# Side-chain swaps in a minibinder against a HicB-like antitoxin

The target is a bacterial protein containing a HicB-like antitoxin domain, from a toxin-antitoxin system.

Target sequence: MHAVNTLEFDPMRQVVISRGESGYWIAECPSLPGCVSQGLTREEAIRNIKAAIALFIETLKDDGLAVPDDTFETTVIAV

The binding site combines a helical surface, running from E44 to D63, with neighbouring strands and loops. A 92-residue minibinder faces it with its own strands.

Starting binder: SPRRYKKIKIRPQPPFVKEGEEYVLKAAAVDENGEIVMFDIPRRDARSEESIRAYVTRRLAQEEGGVEDYDELDALLDEALADPEIQRWLAQ

The two are predicted to dock like this:
Amino acid sequence: MHAVNTLEFDPMRQVVISRGESGYWIAECPSLPGCVSQGLTREEAIRNIKAAIALFIETLKDDGLAVPDDTFETTVIAV
Amino acid sequence: SPRRYKKIKIRPQPPFVKEGEEYVLKAAAVDENGEIVMFDIPRRDARSEESIRAYVTRRLAQEEGGVEDYDELDALLDEALADPEIQRWLAQ
């Protein structure tokens, strides 16, 4: 379990992982609006966002909707 | 304005614990605008079709816009719960 860029994730979906104020880990998929998961550990959050992405995409396909491309650039800045 | 949903899917997921609660199902609901709402269902509310229906209905009612048509929502839940994967999970 290593950096997102080098995992079995052929970079099909970018995921942003952060730690919430209550100590839980939050994972979100910017290319799939509303696709968010949580976990007590970073590993749980990663596992859960994978399941959420799969379900999100399945739901779109089942409804005949297009699956958004994950081709945009993501940048983190300090403000 | 009130929100209309057009598809609901429910799937088992690897269990995880948050604040003493074990979550065992994941739900996705797509509204008429193509926007998706996702949330997890705890084991205590996943014991029967009735409990899952009640939980999902309550959670969607709490979303911004609420639920415009509960009879329509019930029909979507009938479809979601008829899925063989959920039926197998409930039969355990």

All structures and outcomes here are computed, and none has been confirmed by experiment. Each step makes one swap in the incumbent, the best design so far. Swaps are always in the binder.

## I36F

Does I36F reduce the binder's predicted affinity for the target?

Prediction: No, affinity seems to increase, and I36F is carried forward. On the binder's fourth strand, both isoleucine and phenylalanine rest against the target's F56, T59 and L60. The larger ring probably fills this mostly hydrophobic patch more completely.

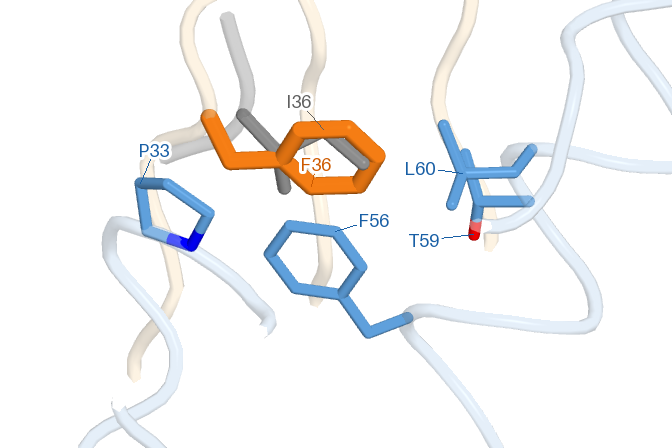
I36F beside the target's F56, T59 and L60, with the old side chain gray, the new one orange and target residues blue. Each close-up shows one of several predicted models, with close polar atoms joined by dashes; the description keeps to bonds found in a majority of the models.

## V30R

Is the V30R variant expected to bind worse than the incumbent?

Prediction: No, better, so V30R is kept too. Valine on the third strand only grazes the target's T59 and D63. Arginine forms a salt bridge with D63 and lies against L65, so its length and charge both seem useful. The binder's K7 also takes over from K6 in pairing with D63.

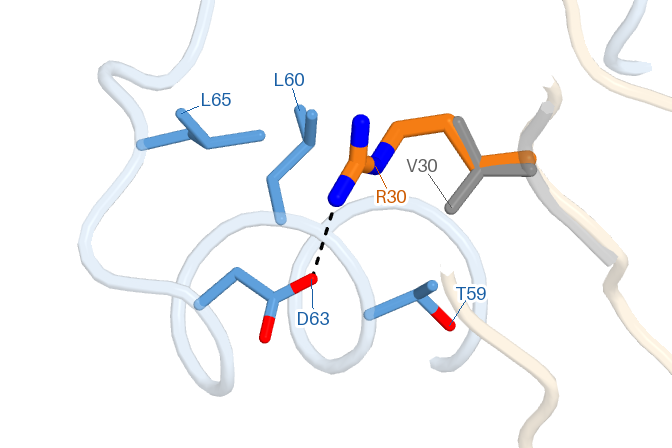
V30R with the target's T59, D63 and L65.

## A27V

Can I order A27V without worrying about losing predicted binding?

Prediction: Yes, binding should hold steady, though the incumbent stays. Either side chain at this third-strand position only brushes the target's L55, so the added bulk has little to act on.

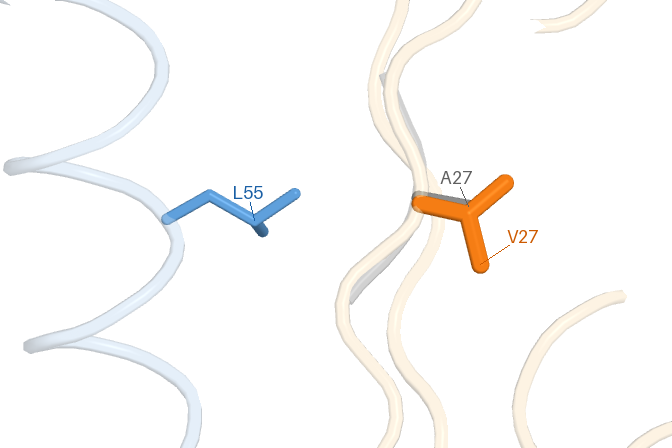
A27V near the target's L55.

## M38Y

Does M38Y lower the modelled affinity?

Prediction: Yes, it seems to fall sharply. Methionine on the fourth strand nestles among the target's C35, A52, L55 and F56. Tyrosine gains G34 but loses L55. A flexible, nonpolar chain likely fits this pocket better than a rigid ring with a polar tip.

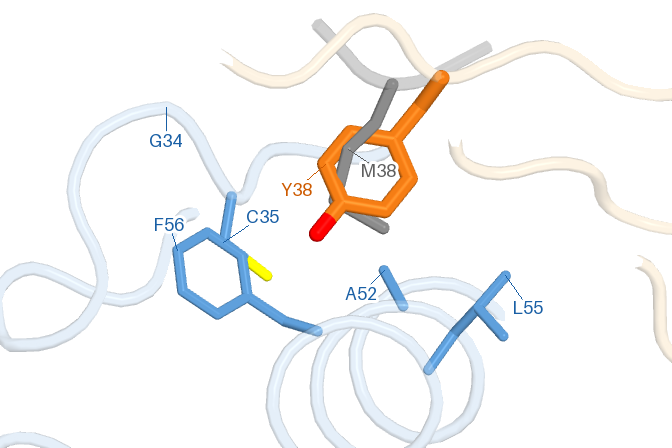
M38Y among the target's G34, C35, A52, L55 and F56.

## K18N

Is K18N a poorer binder than the incumbent in the model?

Prediction: No, they're comparable, and lysine stays. From the second strand, it leans on the target's Y24 and hydrogen-bonds to Q38. The shorter asparagine just skims Q38 and L40, which suggests that the lysine's contacts contribute little.

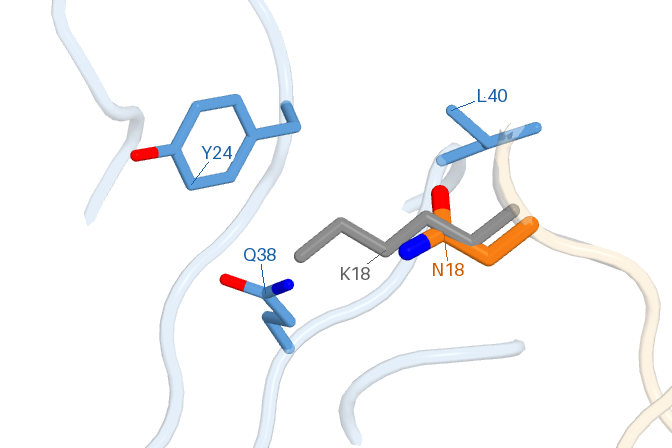
K18N with the target's Y24, Q38 and L40.

## R30Q

Can I pick R30Q and expect to keep binding?

Prediction: No, binding likely drops a long way. Neutral glutamine gives up the salt bridge to the target's D63 and the close fit against L65. The binder's K7 also leaves D63, though K6 returns to it. With valine and glutamine both trailing arginine, this position seems to reward a long, positive side chain.

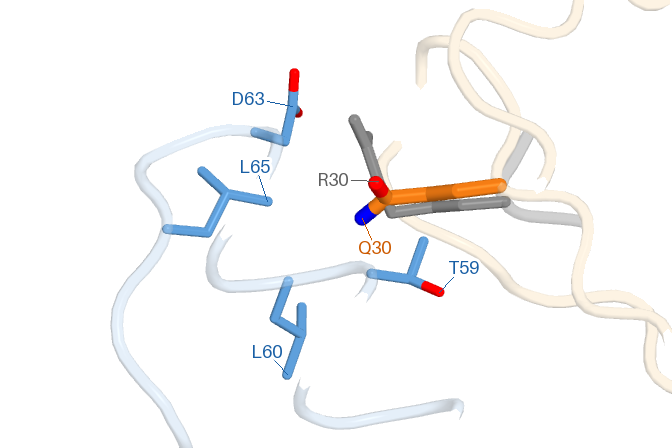
R30Q with the target's T59, D63 and L65.

## R11A

Does R11A weaken the computed affinity?

Prediction: No, affinity seems steady, and the incumbent is unchanged. Arginine on the first strand covers the target's L55 and pairs with E58, while alanine hardly reaches L55. That salt bridge appears dispensable, perhaps because water competes for the charges.

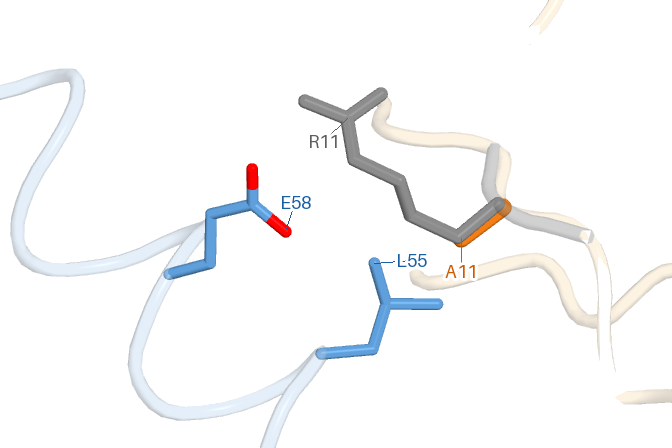
R11A beside the target's L55 and E58.

## K9R

Is the K9R variant predicted to bind worse than the incumbent?

Prediction: Yes, worse. Lysine on the first strand lies along the target's E58, T59 and D62, forming a salt bridge with D62. Arginine keeps that bridge, adds one to E58 and reaches L55, so its own contacts don't explain the decline. The binder's K7 loses its bridge to D63, which may be the cost.

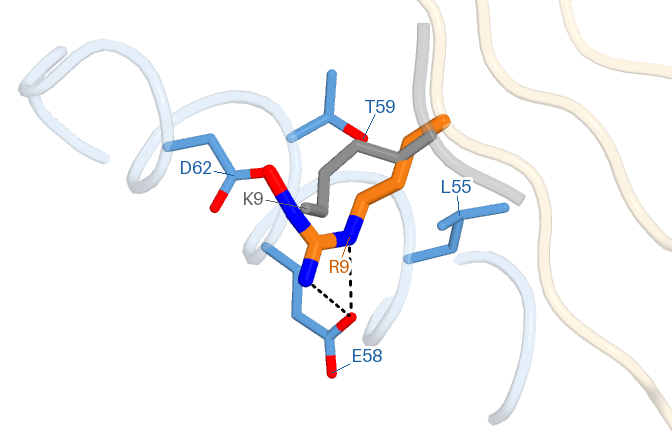
K9R with the target's L55, E58, T59 and D62.

## F36V

Can I order F36V with no fear for predicted binding?

Prediction: No, binding likely drops. Valine still meets the target's F56 but falls short of T59 and L60, both of which isoleucine and phenylalanine reach. It is probably too small to cover the patch.

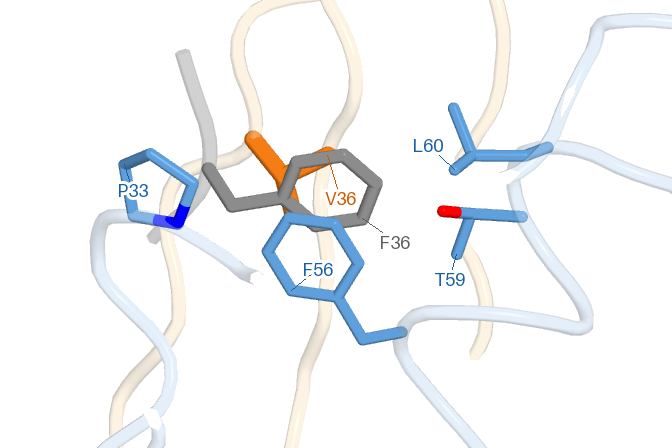
F36V facing the target's F56, T59 and L60.

## F16W

Does F16W reduce the predicted affinity?

Prediction: No, affinity seems to rise, and F16W joins the incumbent. Phenylalanine on the second strand sits against the target's helical E44 and N48. Tryptophan keeps both and extends to Q38 and G39 on a target strand. Its broader ring plausibly buries more surface by spanning helix and strand.

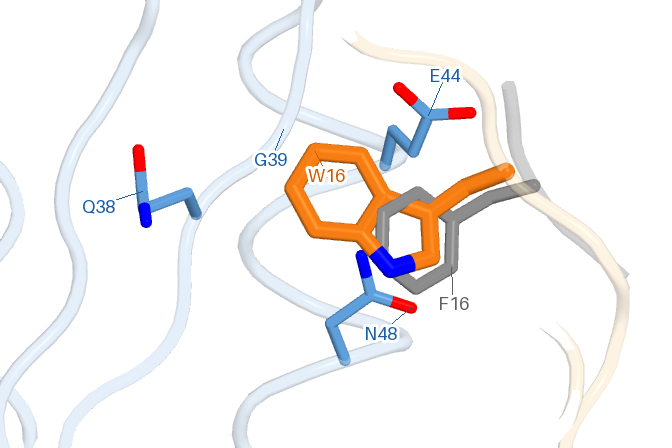
F16W with the target's Q38, G39, E44 and N48.

## K9L

Is K9L expected to bind less well than the incumbent?

Prediction: No, they're comparable, so lysine remains. In this incumbent, lysine forms salt bridges with the target's E58 and D62. Leucine has neither, but rests on L55, E58 and T59. Nonpolar contact apparently can stand in for charge here, although arginine shows that touching these residues is no guarantee.

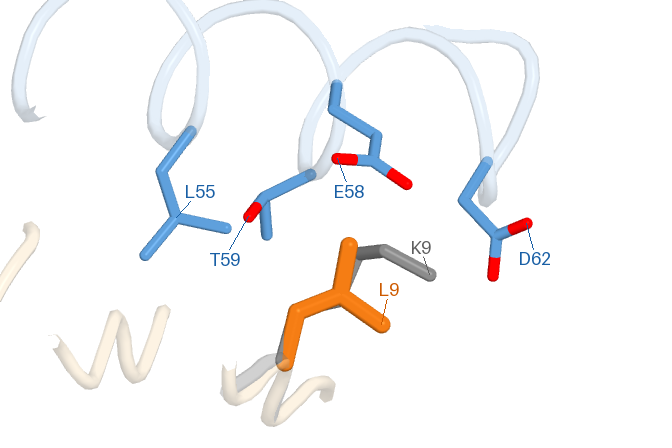
K9L against the target's L55, E58, T59 and D62.

## K7I

Can I choose K7I and still expect the same binding?

Prediction: No, binding likely weakens. Both side chains reach from the first strand to the target's T59, D62 and D63, but only lysine makes salt bridges with the aspartates. Since the neighbours are unchanged, the missing positive charge is the likely cause.

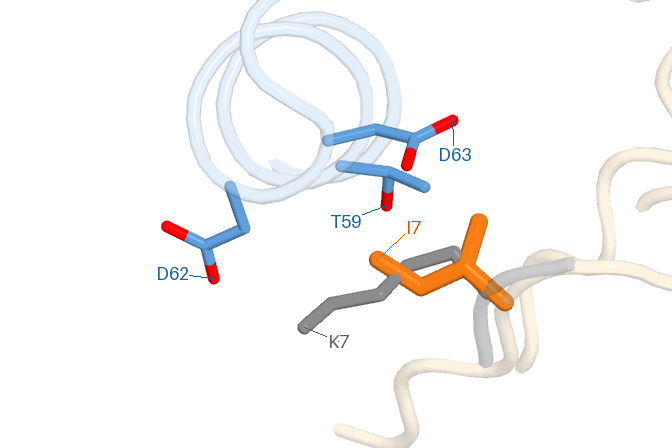
K7I beside the target's T59, D62 and D63.

## Q13V

Does Q13V cost the binder any modelled affinity?

Prediction: No, affinity seems steady, and the swap is not kept. Glutamine in this binder loop grazes the target's N48 and A51, and valine grazes A51 alone. Such a peripheral position probably has little at stake.

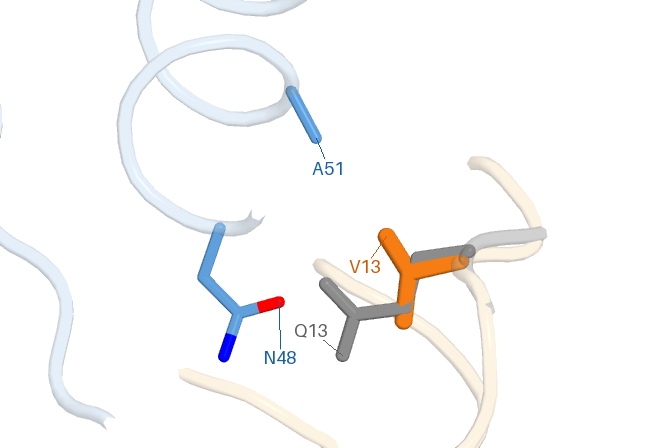
Q13V near the target's N48 and A51.

## K9G

Is the K9G variant a weaker binder than the incumbent, as computed?

Prediction: Yes, weaker. Glycine loses lysine's salt bridges to the target's E58 and D62 and offers none of leucine's bulk in exchange. It may also loosen the strand. As with K9R, the binder's K7 suffers, here losing its bridges to both D62 and D63. The binder's D83 also ends up near the like-charged E58.

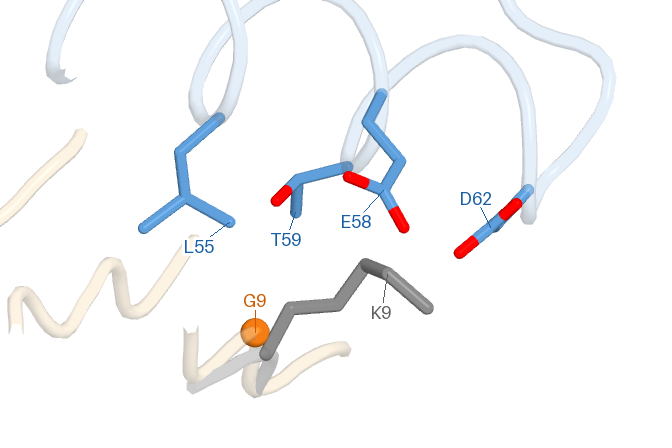
K9G with the target's L55, E58, T59 and D62.

## A28I

Can I order A28I without risking predicted binding?

Prediction: No, binding likely drops. Alanine on the third strand sits against the target's L55. Isoleucine adds F56 and T59, but the binder's K7 comes away from T59 and D62. The extra bulk may wedge apart surfaces that already fit closely.

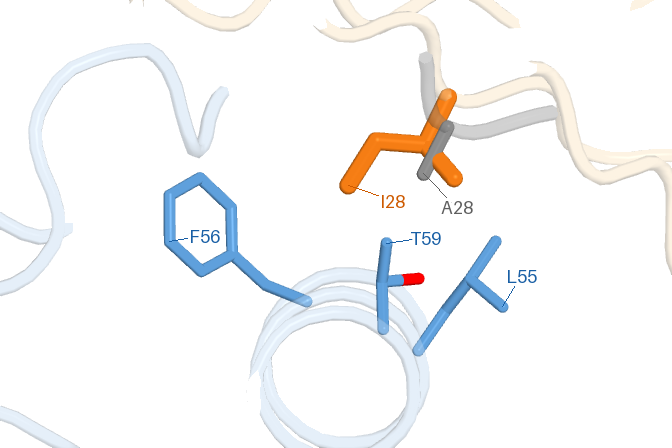
A28I against the target's L55, F56 and T59.

## K26M

Does K26M diminish the predicted affinity?

Prediction: No, it seems level, and the incumbent stands. Lysine on the third strand hydrogen-bonds to the target's S37 and stretches over A51, A52 and L55. Methionine keeps only the nonpolar contacts, suggesting that a long, flexible chain serves here with or without a charged tip.

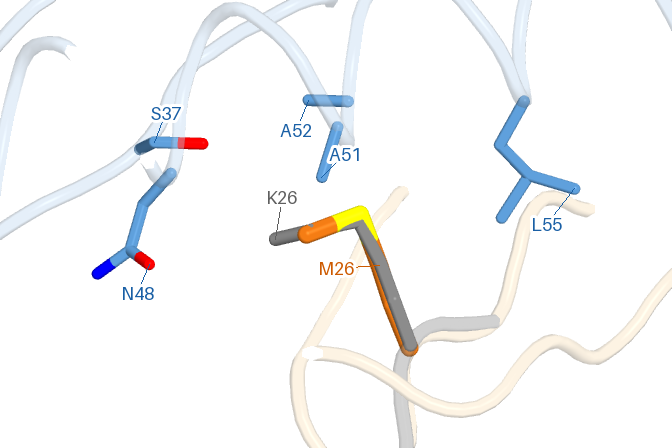
K26M with the target's S37, A51, A52 and L55.

## A28F

Is A28F modelled to bind worse than the incumbent?

Prediction: Yes, much worse. Like isoleucine, phenylalanine reaches beyond the target's L55 to F56 and T59, while the binder's K7 loses D62. The binder's K18 also drops its hydrogen bond to Q38. The penalty grows with side-chain size, which points to crowding.

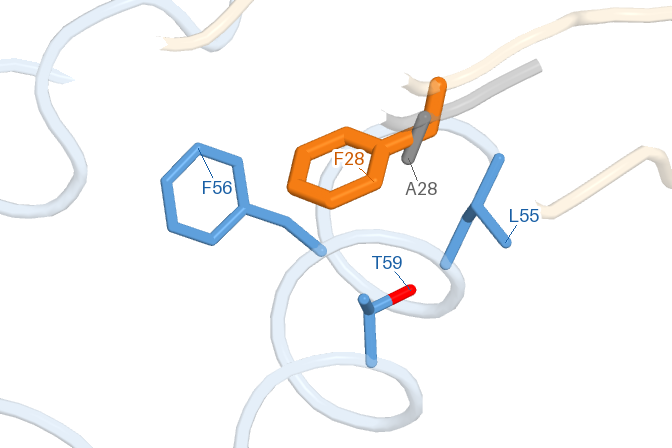
A28F against the target's L55, F56 and T59.

## F36R

Can I take F36R and expect binding to survive intact?

Prediction: No, binding likely drops steeply. Arginine still touches the target's F56 and L60, hydrogen-bonds to T59 and gains a salt bridge with D63. But it puts a charge on the hydrophobic patch that the ring covered, probably at a high cost in shed water. The binder's K7 also loses T59 and D62.

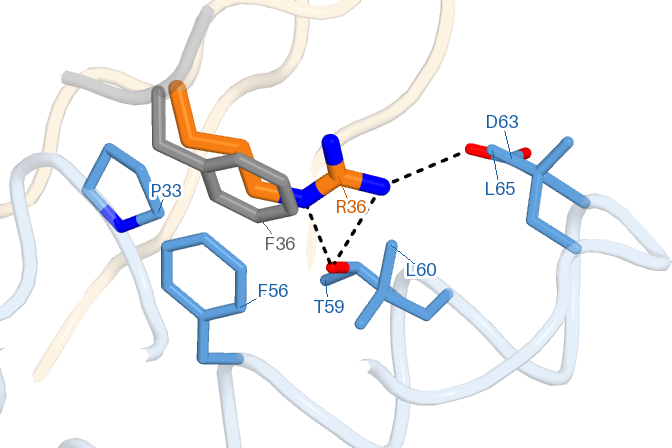
F36R with the target's F56, T59, L60 and D63.

## F16W+V30R+I36F

The best design overall carries F16W+V30R+I36F. It is predicted to bind far better than the starting binder, and its interface is modelled with confidence.

Final binder: SPRRYKKIKIRPQPPWVKEGEEYVLKAAARDENGEFVMFDIPRRDARSEESIRAYVTRRLAQEEGGVEDYDELDALLDEALADPEIQRWLAQ

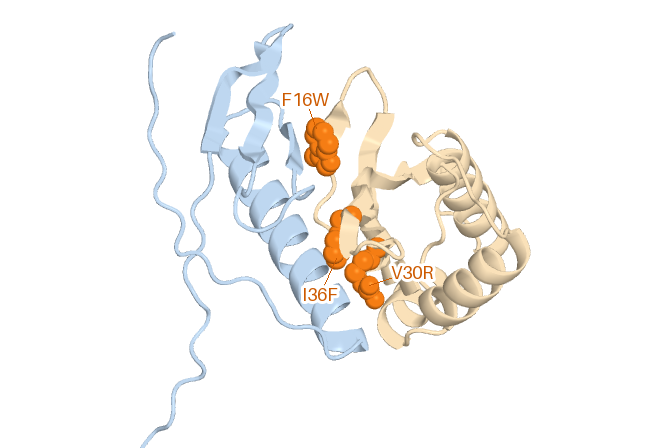
The whole final complex, with the target pale blue, the binder pale orange and the side chains changed by F16W+V30R+I36F as orange spheres.

## What does this target want from a binder?

The predictions favor a closely fitted hydrophobic centre. Binder position 36 does best with a large nonpolar ring over the target's F56, T59 and L60. Position 38 prefers methionine to tyrosine among C35, A52, L55 and F56, and position 28 needs to stay small against L55. At position 16, tryptophan usefully spans the target's Q38, G39, E44 and N48.

At the acidic end of the target's helix, they favor positive charge: the binder's K7 facing D62 and D63, and its R30 facing D63 and L65. Position 9 accepts lysine or leucine. Binder positions 11, 13, 18, 26 and 27 each tolerate the one swap tried.

The predictions argue against bulk at 28, tyrosine at 38, a small or charged side chain at 36, arginine or glycine at 9, and removing the charge at 7 or 30. They also counsel against trusting added contacts alone, since several swaps that touch more of the target disturb the binder's K7 and fare worse.